# Reading an Acidic Patch: Lessons from a Minibinder

One glutamate on a strand of this target stands out. Two aspartates from neighboring strands lie close enough that a single binder arginine can pair with all three, making a strongly acidic patch. Nearby, an arginine supplies the opposite charge, and a loop carrying histidine, isoleucine and valine offers a greasier surface.

The target is a probable FMN-binding protein from Archaea, possibly one domain of it. The binder is an 86-residue minibinder. Structures and binding effects alike were computed here, never measured.

Target sequence: MTEESSSPSSKTKARQVLTEAQTCTLATASQDGVPEAATIRFVSDQNLDLYITTESMYRKYENMTVNPRVALVVDEAQYNLQLEGVATEVHGEAAEQIKNKYRDKYGPSQYLRNNNSVFFEIIIDWARLLVDGQFPPEFEMVIGSSDADPHGITVDQAKG

Starting binder: MPISLADLASLVDVDDDDPDTRAAVEAAMSEIEEIAPRGGSLRDIVSAYARLGKRLYRSNPAAADRLRELYRLFIRAVARRRRRRR

Here is the predicted structure of the unmutated complex.
């Protein structure tokens, strides 16, 4: 603890980026892998998971429903944060928490009360941070290969 | 080798839940865990979780919350295995 208090960890930097950034680029893909990228608003939590709202009639909703793998890029100050994860539609209390976080970050919005509004949790399973101005580029892993699961969970024949 | 509910439960202290909540979580997670051995895709797993969570949030909100905690561990393990090298 004491040795690490003198500089922020990669996760601390990533939390700051996610808190301060107003938008991100979200990449989704159709069932056949046809990509779509868009600038969107988002909120986050201390675990670095992301949450978004969209409407059920938009292409990104269709994409995430049939192909839950997503990628995101967040630029803020000197940092570029790349994230990859799995998008899942949520309801009930989880959706209400997303609405509350949106109100806290962006203020009140009629979209949060729209009957067509849908809410996604994006469980981040890979993330890395790039600091601007360095050559060769240096990356800091935030979530990924150093987080090996000691329990060895196995899922047969799953395709991403 | 299928993902064991016991392995996931040990990470999130499911044993502290009341009996009705624990039973609902175990049933839901067992349904999700069976999909992969039957050739199910990540999409199928995600869809099953979304469906089960939608049903649970009204009838047993505590179970829905606990299922979400277990699902997060489960999906990260699934996603990590598919990613291998980046």
């Amino acid at each position: 603890m004491t040795e690490e208090s003198s500089s922020p960890s990669s996760k601390t930097k990533a939390r700051q980026v996610l808190t301060e950034a107003q938008t991100c680029t979200l990449a989704t893909a159709s069932q056949d892998g046809v990509p779509e990228a868009a600038t969107i608003r988002f909120v986050s939590d201390q675990n670095l998971d992301l949450y978004i709202t969209t409407e059920s009639m938009y292409r990104k909703y269709e994409n995430m429903t049939v192909n839950p793998r997503v990628a995101l890029v967040v630029d803020e100050a000197q940092y570029n944060l790349q994230l990859e994860g799995v998008a899942t539609e949520v309801h009930g209390e989880a959706a209400e928490q997303i609405k509350n976080k949106y109100r806290d970050k962006y203020g009140p919005s009629q979209y949060l009360r729209n009957n067509n509004s849908v809410f996604f949790e994006i469980i981040i399973d890979w993330a890395r941070l790039l600091v601007d101005g360095q050559f060769p580029p240096e990356f800091e892993m935030v979530i990924g290969s150093s987080d090996a699961d000691p329990h060895g969970i196995t899922v047969d024949q799953a395709k991403g | 080798m299928p993902i064991s509910l016991a392995d996931l439960a040990s990470l999130v202290d499911v044993d502290d839940d009341d009996p009705d909540t624990r039973a609902a979580v175990e049933a839901a997670m067992s349904e999700i865990e069976e999909i992969a051995p039957r050739g199910g895709s990540l999409r199928d797993i995600v869809s099953a979780y979304a469906r089960l969570g939608k049903r649970l949030y009204r009838s047993n909100p505590a179970a829905a919350d606990r299922l979400r905690e277990l699902y997060r561990l489960f999906i990260r393990a699934v996603a990590r295995r598919r990613r291998r090298r980046r």

The acidic residues are the target's Asp45, Asp49 and Glu121; the arginine is its Arg69. In the starting model, the binder's helix 4 met the acids with Arg68, Arg72 and Arg76, while helix 3 covered Pro68, Thr88 and His91 of the target. Each mutant below was built on the template, meaning the best design so far.

## Glutamate in place of Arg82

Arg82 sits near the end of the binder's helix 4, in a run of arginines. It made no steady contact with the target. The substitution reversed its charge.

The mutant was predicted to be strongly affinity-enhancing, and it became the new template. Glu82 formed a salt bridge with the target's Arg69, and the pose shifted somewhat. The likely reason is simple: a negative side chain suits a positive neighbor better than another arginine does.

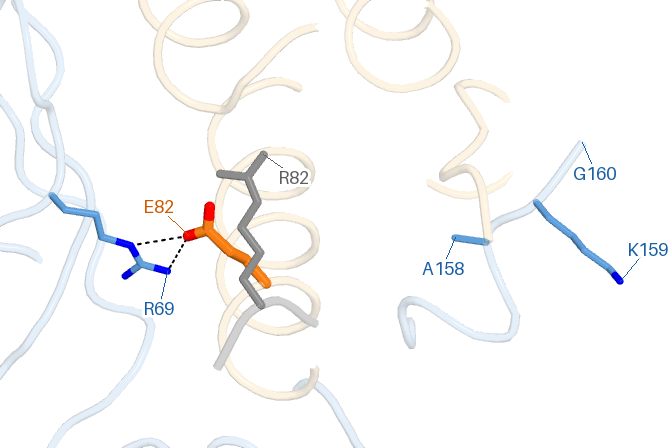
Glutamate (orange) in place of the binder's Arg82 (gray), near target residues Arg69, Ala158, Lys159 and Gly160 (blue). Dashes in these pictures mark polar contacts in a single prediction; the text counts only contacts that most of the models share.

## Asparagine in place of Arg84

Two positions along, Arg84 of the binder formed a salt bridge with the target's Asp156. Asparagine is shorter and carries no charge.

Binding to the target was predicted to be about unaffected by this substitution, and the template stayed as it was. Asn84 made no steady contact, so the salt bridge was lost at little predicted cost. It probably contributed little to the modelled binding.

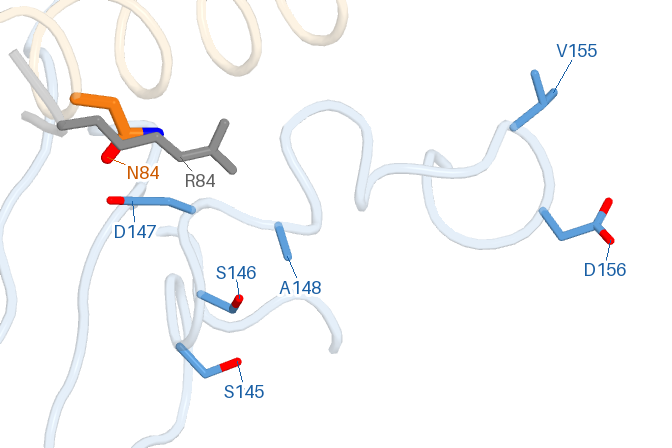
Asparagine in place of the binder's Arg84, with target residues Ser145 to Ala148, Val155 and Asp156.

## Lysine in place of Leu42, alanine in place of Arg83

Leu42, on the binder's helix 3, packed on the target's Arg69. Arg83, on helix 4, packed on Glu84 and Trp126 and formed salt bridges with Glu84 and Asp125, despite lying close to the like-charged Arg69.

With both substitutions made, the binder was predicted to bind the target far worse, and the template was kept. The model settled on no reliable pose, so there are no new contacts to read. Lysine would bring a positive charge toward Arg69, while alanine would give up two charge pairs; either could have hurt, and the pair cannot be separated.

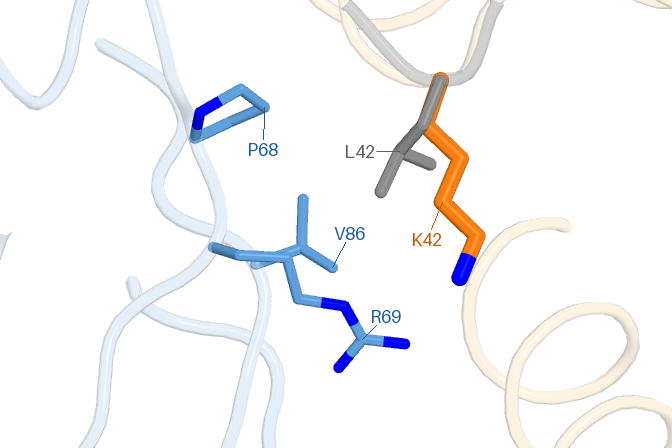
Lysine in place of the binder's Leu42, laid onto the earlier pose, with the target's Pro68, Arg69 and Val86.

## Alanine in place of Arg43, glutamate in place of Tyr57

Both residues are on the binder's helix 3. Arg43 packed on the target's Val66 and Pro68, and Tyr57 lay against His91 and Gly92.

Edited this way, the binder was expected to bind far less strongly, and the template did not change. Again, no trustworthy pose emerged. Alanine is too small to replace arginine's packing, and glutamate swaps an aromatic surface for a charge, but which change did the damage is unknown.

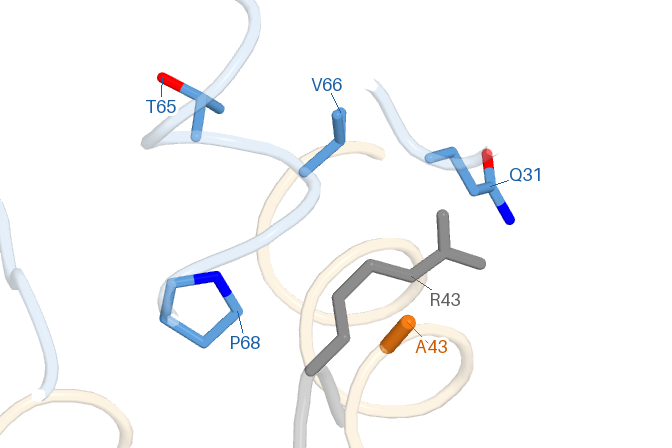
Alanine in place of the binder's Arg43, with the target's Gln31, Thr65, Val66 and Pro68.

## Tryptophan in place of Glu82

This substitution returned to position 82 on helix 4, where the template's Glu82 held its salt bridge with the target's Arg69. Tryptophan is large, aromatic and uncharged.

The mutant was predicted to be severely affinity-lowering, so Glu82 stayed. Trp82 found no steady contact, and the pose shifted. Elsewhere, the binder's Ile3 gained packing on Ile153 and Tyr71 on Ile123, but Arg43 lost its packing on Pro68, and Ala79 lost a backbone hydrogen bond to Arg69. The likely reason is the lost charge pairing: bulk did not substitute for it.

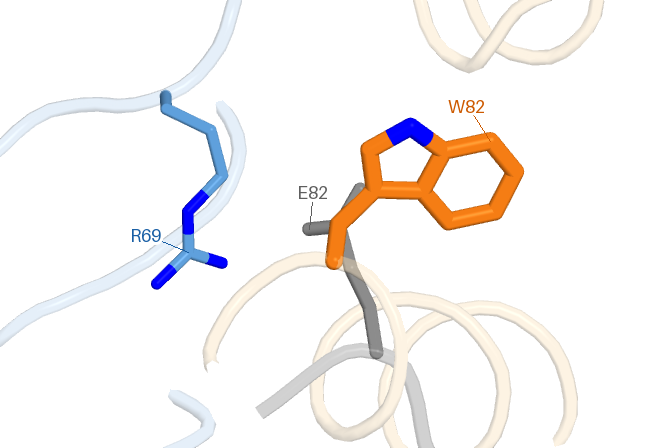
Tryptophan in place of the binder's Glu82, with the target's Arg69.

## Glutamate in place of Asp20, glutamate in place of Tyr57

Asp20, on the binder's helix 2, had no steady contact with the target, and glutamate keeps its charge. Tyr57, on helix 3, still packed on the target's His91 and Gly92.

Binding was predicted to be greatly diminished by the pair, and the template stood. No dependable pose was found. Since Asp20 touched little and its replacement is conservative, suspicion falls on the charge introduced at position 57, though this pair does not prove it.

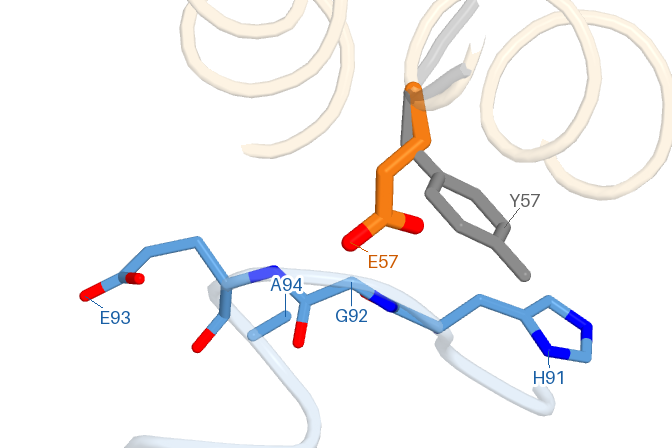
Glutamate in place of the binder's Tyr57, laid onto the earlier pose, with the target's His91, Gly92, Glu93 and Ala94.

## Lysine in place of Arg68, serine in place of Leu73

Both positions are on the binder's helix 4. Arg68 packed on the target's Ala94 and formed a salt bridge with Glu121. Leu73 packed on His151.

With these two substitutions, the binder was predicted to bind the target far worse, and neither was carried forward. Lys68 actually remained busy, with salt bridges to Asp49 and Glu121, a hydrogen bond to Tyr51, and packing on Glu121 and Ile123. Ser73 made no steady contact. The pose shifted, and Arg43 lost its packing on Pro68. Losing leucine's greasy surface is a plausible cause, but lysine's share cannot be ruled out.

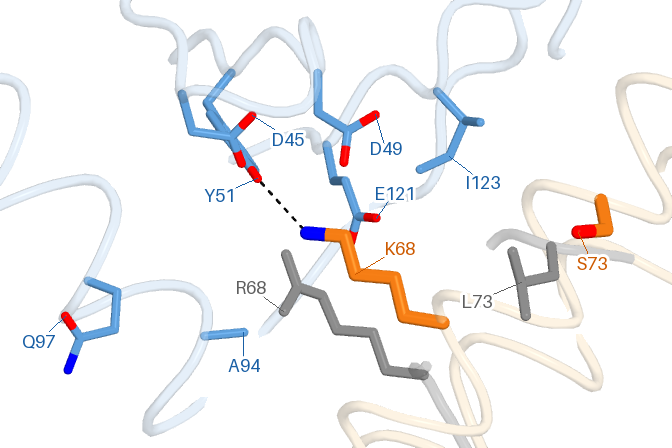
Lysine in place of Arg68 and serine in place of Leu73 on the binder, with the target's Asp45, Asp49, Tyr51, Ala94, Gln97, Glu121 and Ile123.

## Glutamine in place of Arg80

Arg80 begins the arginine run on the binder's helix 4. It formed a salt bridge with the target's Asp149. Glutamine is polar but neutral.

This mutant was expected to bind the target about as strongly as the template, which stayed in place. Gln80 made only slight contact with Asp125, and the pose shifted. The Asp149 salt bridge was evidently not critical to the prediction, perhaps because this helix has many other charged contacts.

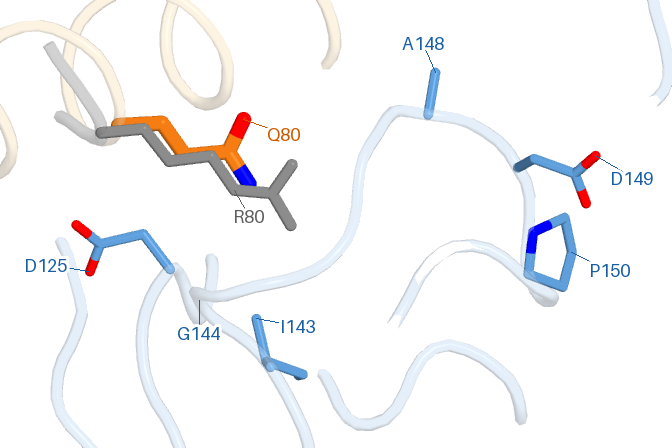
Glutamine in place of the binder's Arg80, with the target's Asp125, Ile143, Gly144, Ala148, Asp149 and Pro150.

## Valine in place of Leu11, methionine in place of Arg76

Leu11, on the binder's helix 1, packed on the target's His151 and Ile153. Arg76, on helix 4, packed on Ile123, formed a salt bridge with Asp49, and used its side chain to hydrogen-bond the backbone of Ile124.

The double mutant was predicted to be strongly affinity-lowering, and the template was unchanged. The model gave no pose worth interpreting. Methionine cannot pair with Asp49's charge, which may be the larger loss, but the trimmed leucine changed at the same time.

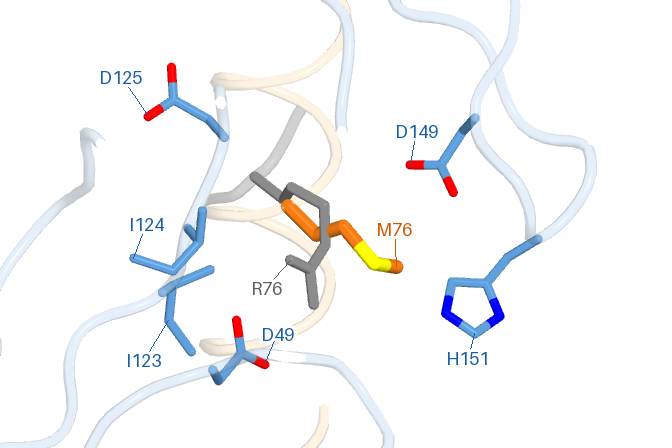
Methionine in place of the binder's Arg76, laid onto the earlier pose, with the target's Asp49, Ile123, Ile124, Asp125, Asp149 and His151.

## Glutamine in place of Arg68

Here position 68 on the binder's helix 4 changed alone. Arg68 packed on the target's Ala94 and formed a salt bridge with Glu121.

Binding was predicted to be plainly diminished, and Arg68 stayed. Gln68 kept a hydrogen bond to Glu121 but not the packing on Ala94. Neighboring Arg72 also lost its salt bridges with Asp45 and Asp49 and its hydrogen bond to Tyr51. The lost packing, together with Arg72's loosened grip on the acids, probably explains the drop.

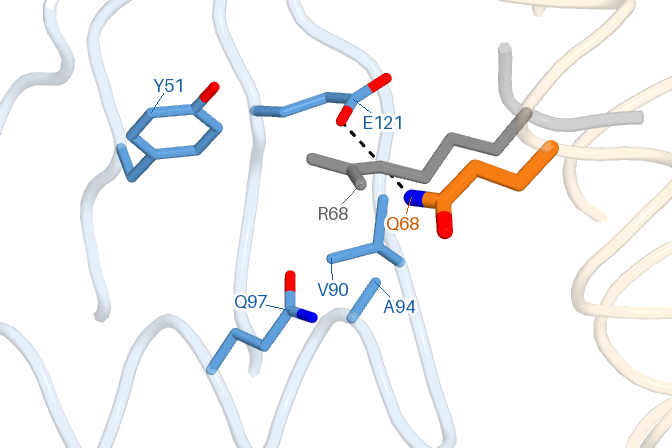
Glutamine in place of the binder's Arg68, with the target's Tyr51, Val90, Ala94, Gln97 and Glu121.

## Threonine in place of Lys54

Lys54, on the binder's helix 3, packed on the target's His91. Threonine is shorter and uncharged.

With this one substitution, the binder was predicted to bind far worse, and Lys54 was retained. Thr54 still packed on His91, so the local contact does not explain the result. Farther away, Leu42 lost its packing on Arg69, Arg68 its packing on Ala94, and Arg72 its salt bridge with Asp45. Tyr71 gained packing on Ile123, and Arg86 a salt bridge with Glu84. Why a change at position 54 would matter so much remains unclear.

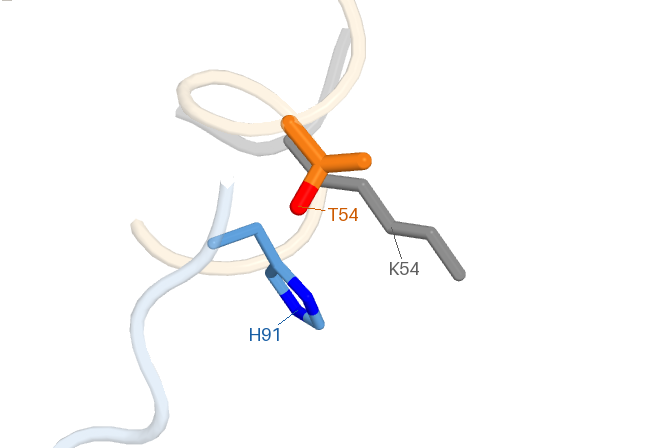
Threonine in place of the binder's Lys54, with the target's His91.

## Leucine in place of Ser4, leucine in place of Lys54

Ser4, in the binder's first loop, had no steady contact with the target. Lys54 again packed on His91. Both replacements are greasy.

Edited at both positions, the binder was expected to bind much less strongly, and the template was kept. No usable pose resulted. Lys54 had now been replaced by both a small polar residue and a larger apolar one, each with a poor prediction, but here Ser4 changed too and the contacts offer no explanation.

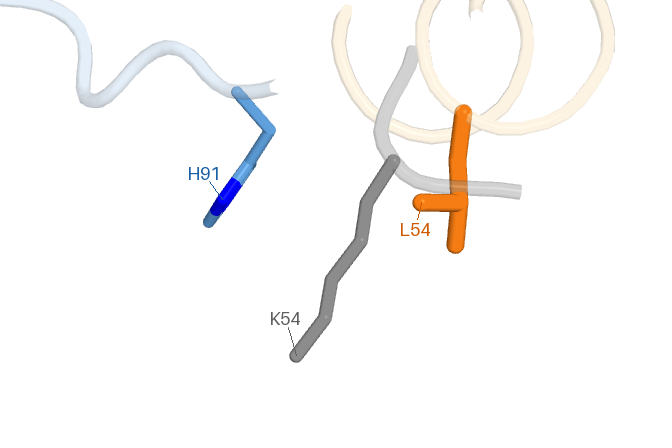
Leucine in place of the binder's Lys54, laid onto the earlier pose, with the target's His91.

## Asparagine in place of Tyr57, histidine in place of Arg68

Tyr57, on the binder's helix 3, packed on the target's His91 and Gly92. Arg68, on helix 4, packed on Ala94 and formed a salt bridge with Glu121.

The double mutant was predicted to be affinity-enhancing, by a plain margin, and both substitutions entered the template. Asn57 only grazed His91 and Gly92. His68 packed on Ala94 and Glu121 and hydrogen-bonded to Glu121. Histidine's ring may suit this spot by combining packing with polarity, but the gain belongs to the pair.

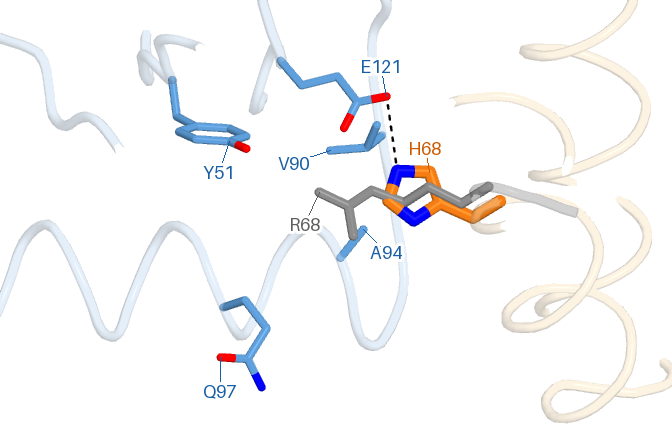
Histidine in place of the binder's Arg68, with the target's Tyr51, Val90, Ala94, Gln97 and Glu121.

## Asparagine in place of Leu8

Leu8, on the binder's helix 1, packed on the target's Ile153. Asparagine is of similar size but polar.

Binding to the target was predicted to be severely diminished by this single change, and Leu8 stayed. The model offered no convincing pose. A polar side chain is a poor match for isoleucine, which is the likely reason.

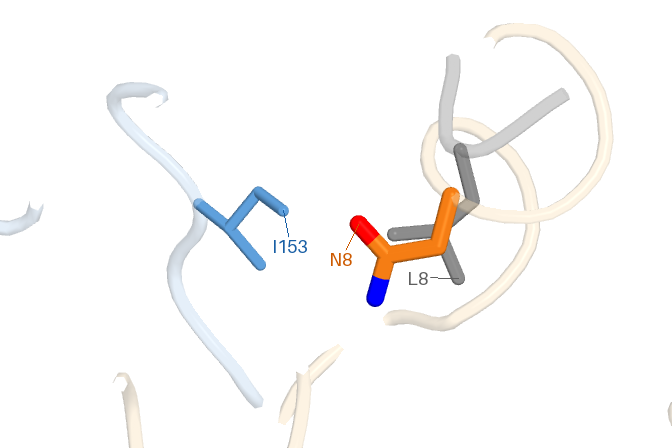
Asparagine in place of the binder's Leu8, laid onto the earlier pose, with the target's Ile153.

## Isoleucine in place of Val46, leucine in place of Arg72

Val46, on the binder's helix 3, packed on the target's Pro68 and Thr88. Arg72, on helix 4, formed salt bridges with Asp45, Asp49 and Glu121, hydrogen-bonded to Tyr51, and packed on Ile123.

With both changes, the binder was predicted to bind the target far worse, so the template held. The pose became a different one, with Ile46 on Arg69 and Leu72 on Pro68. Leucine cannot answer three acids, which probably weighed more than the modest change at position 46.

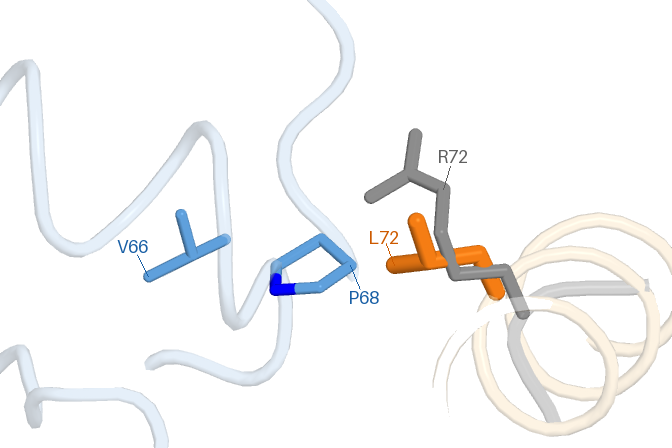
Leucine in place of the binder's Arg72, with the old binder laid onto the new pose and the target's Val66 and Pro68.

## Tyrosine in place of Asn57, alanine in place of Leu73

This mutant restored tyrosine at position 57 on helix 3, where Asn57 only grazed the target's His91 and Gly92. On helix 4, Leu73 lightly touched His151 and Ile153.

It was expected to bind far less strongly, and the template was not replaced. Tyr57 packed on Gly92, while Ala73 made no steady contact. Arg72 gained packing on Glu121, but Leu42 lost its packing on Pro68. The smaller side chain at position 73 may have cost greasy contact, though the tyrosine could also have contributed.

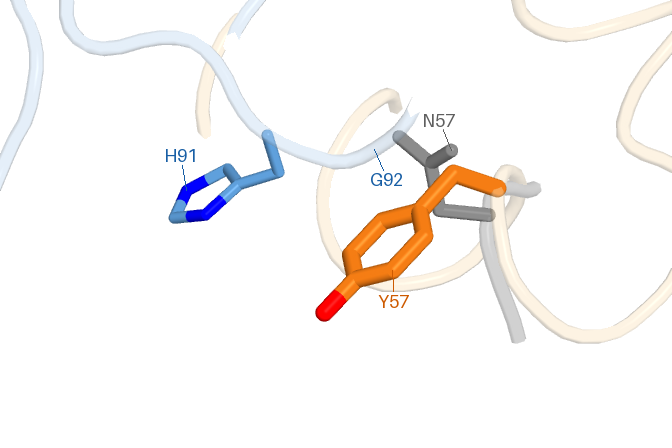
Tyrosine in place of the binder's Asn57, with the target's His91 and Gly92.

## The design that emerged

The best design carries Glu82, Asn57 and His68, and was predicted to bind far better than the starting binder.

Final binder: MPISLADLASLVDVDDDDPDTRAAVEAAMSEIEEIAPRGGSLRDIVSAYARLGKRLNRSNPAAADRLHELYRLFIRAVARRERRRR

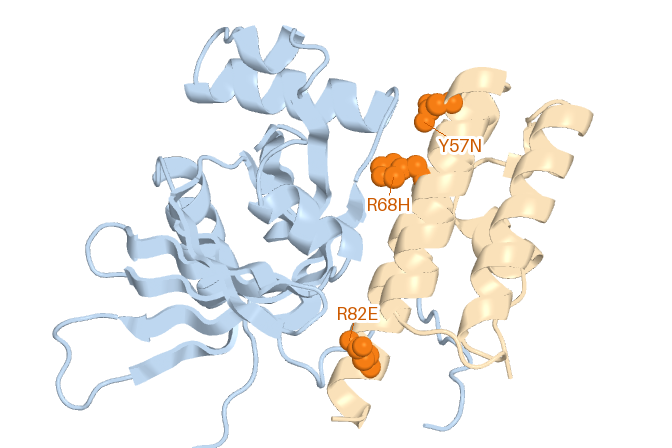
The whole final complex, with the target in pale blue, the binder in pale orange, and side chains that differ from the start as orange spheres.

## What this target wants from a binder

The predictions favor matching charge to each part of the site. Facing Asp45, Asp49 and Glu121, they favor a positive side chain at binder position 72, and probably at 76, although both were tested only alongside other changes. Facing the target's Arg69, they favor glutamate at position 82; both arginine and tryptophan fared much worse there.

Position 68 seems to need contact with both Ala94 and Glu121. Histidine provided it in a successful pair, while glutamine alone lost the Ala94 packing and was predicted worse.

Near Ile153, the predictions favor leucine at position 8 and advise against a polar replacement. Leucine also looks preferable at 73, where serine and alanine each appeared in a poor pair. Lysine is the safer choice at 54, for reasons the contacts leave open. At 57, glutamate is best avoided, and asparagine was accepted alongside His68.

Not every salt bridge matters equally: neutral residues at 80 and 84 were predicted to cost little. Leu42, Arg43 and Arg83 are best left alone, since the pairs that changed them fared badly, though the blame within those pairs is unresolved.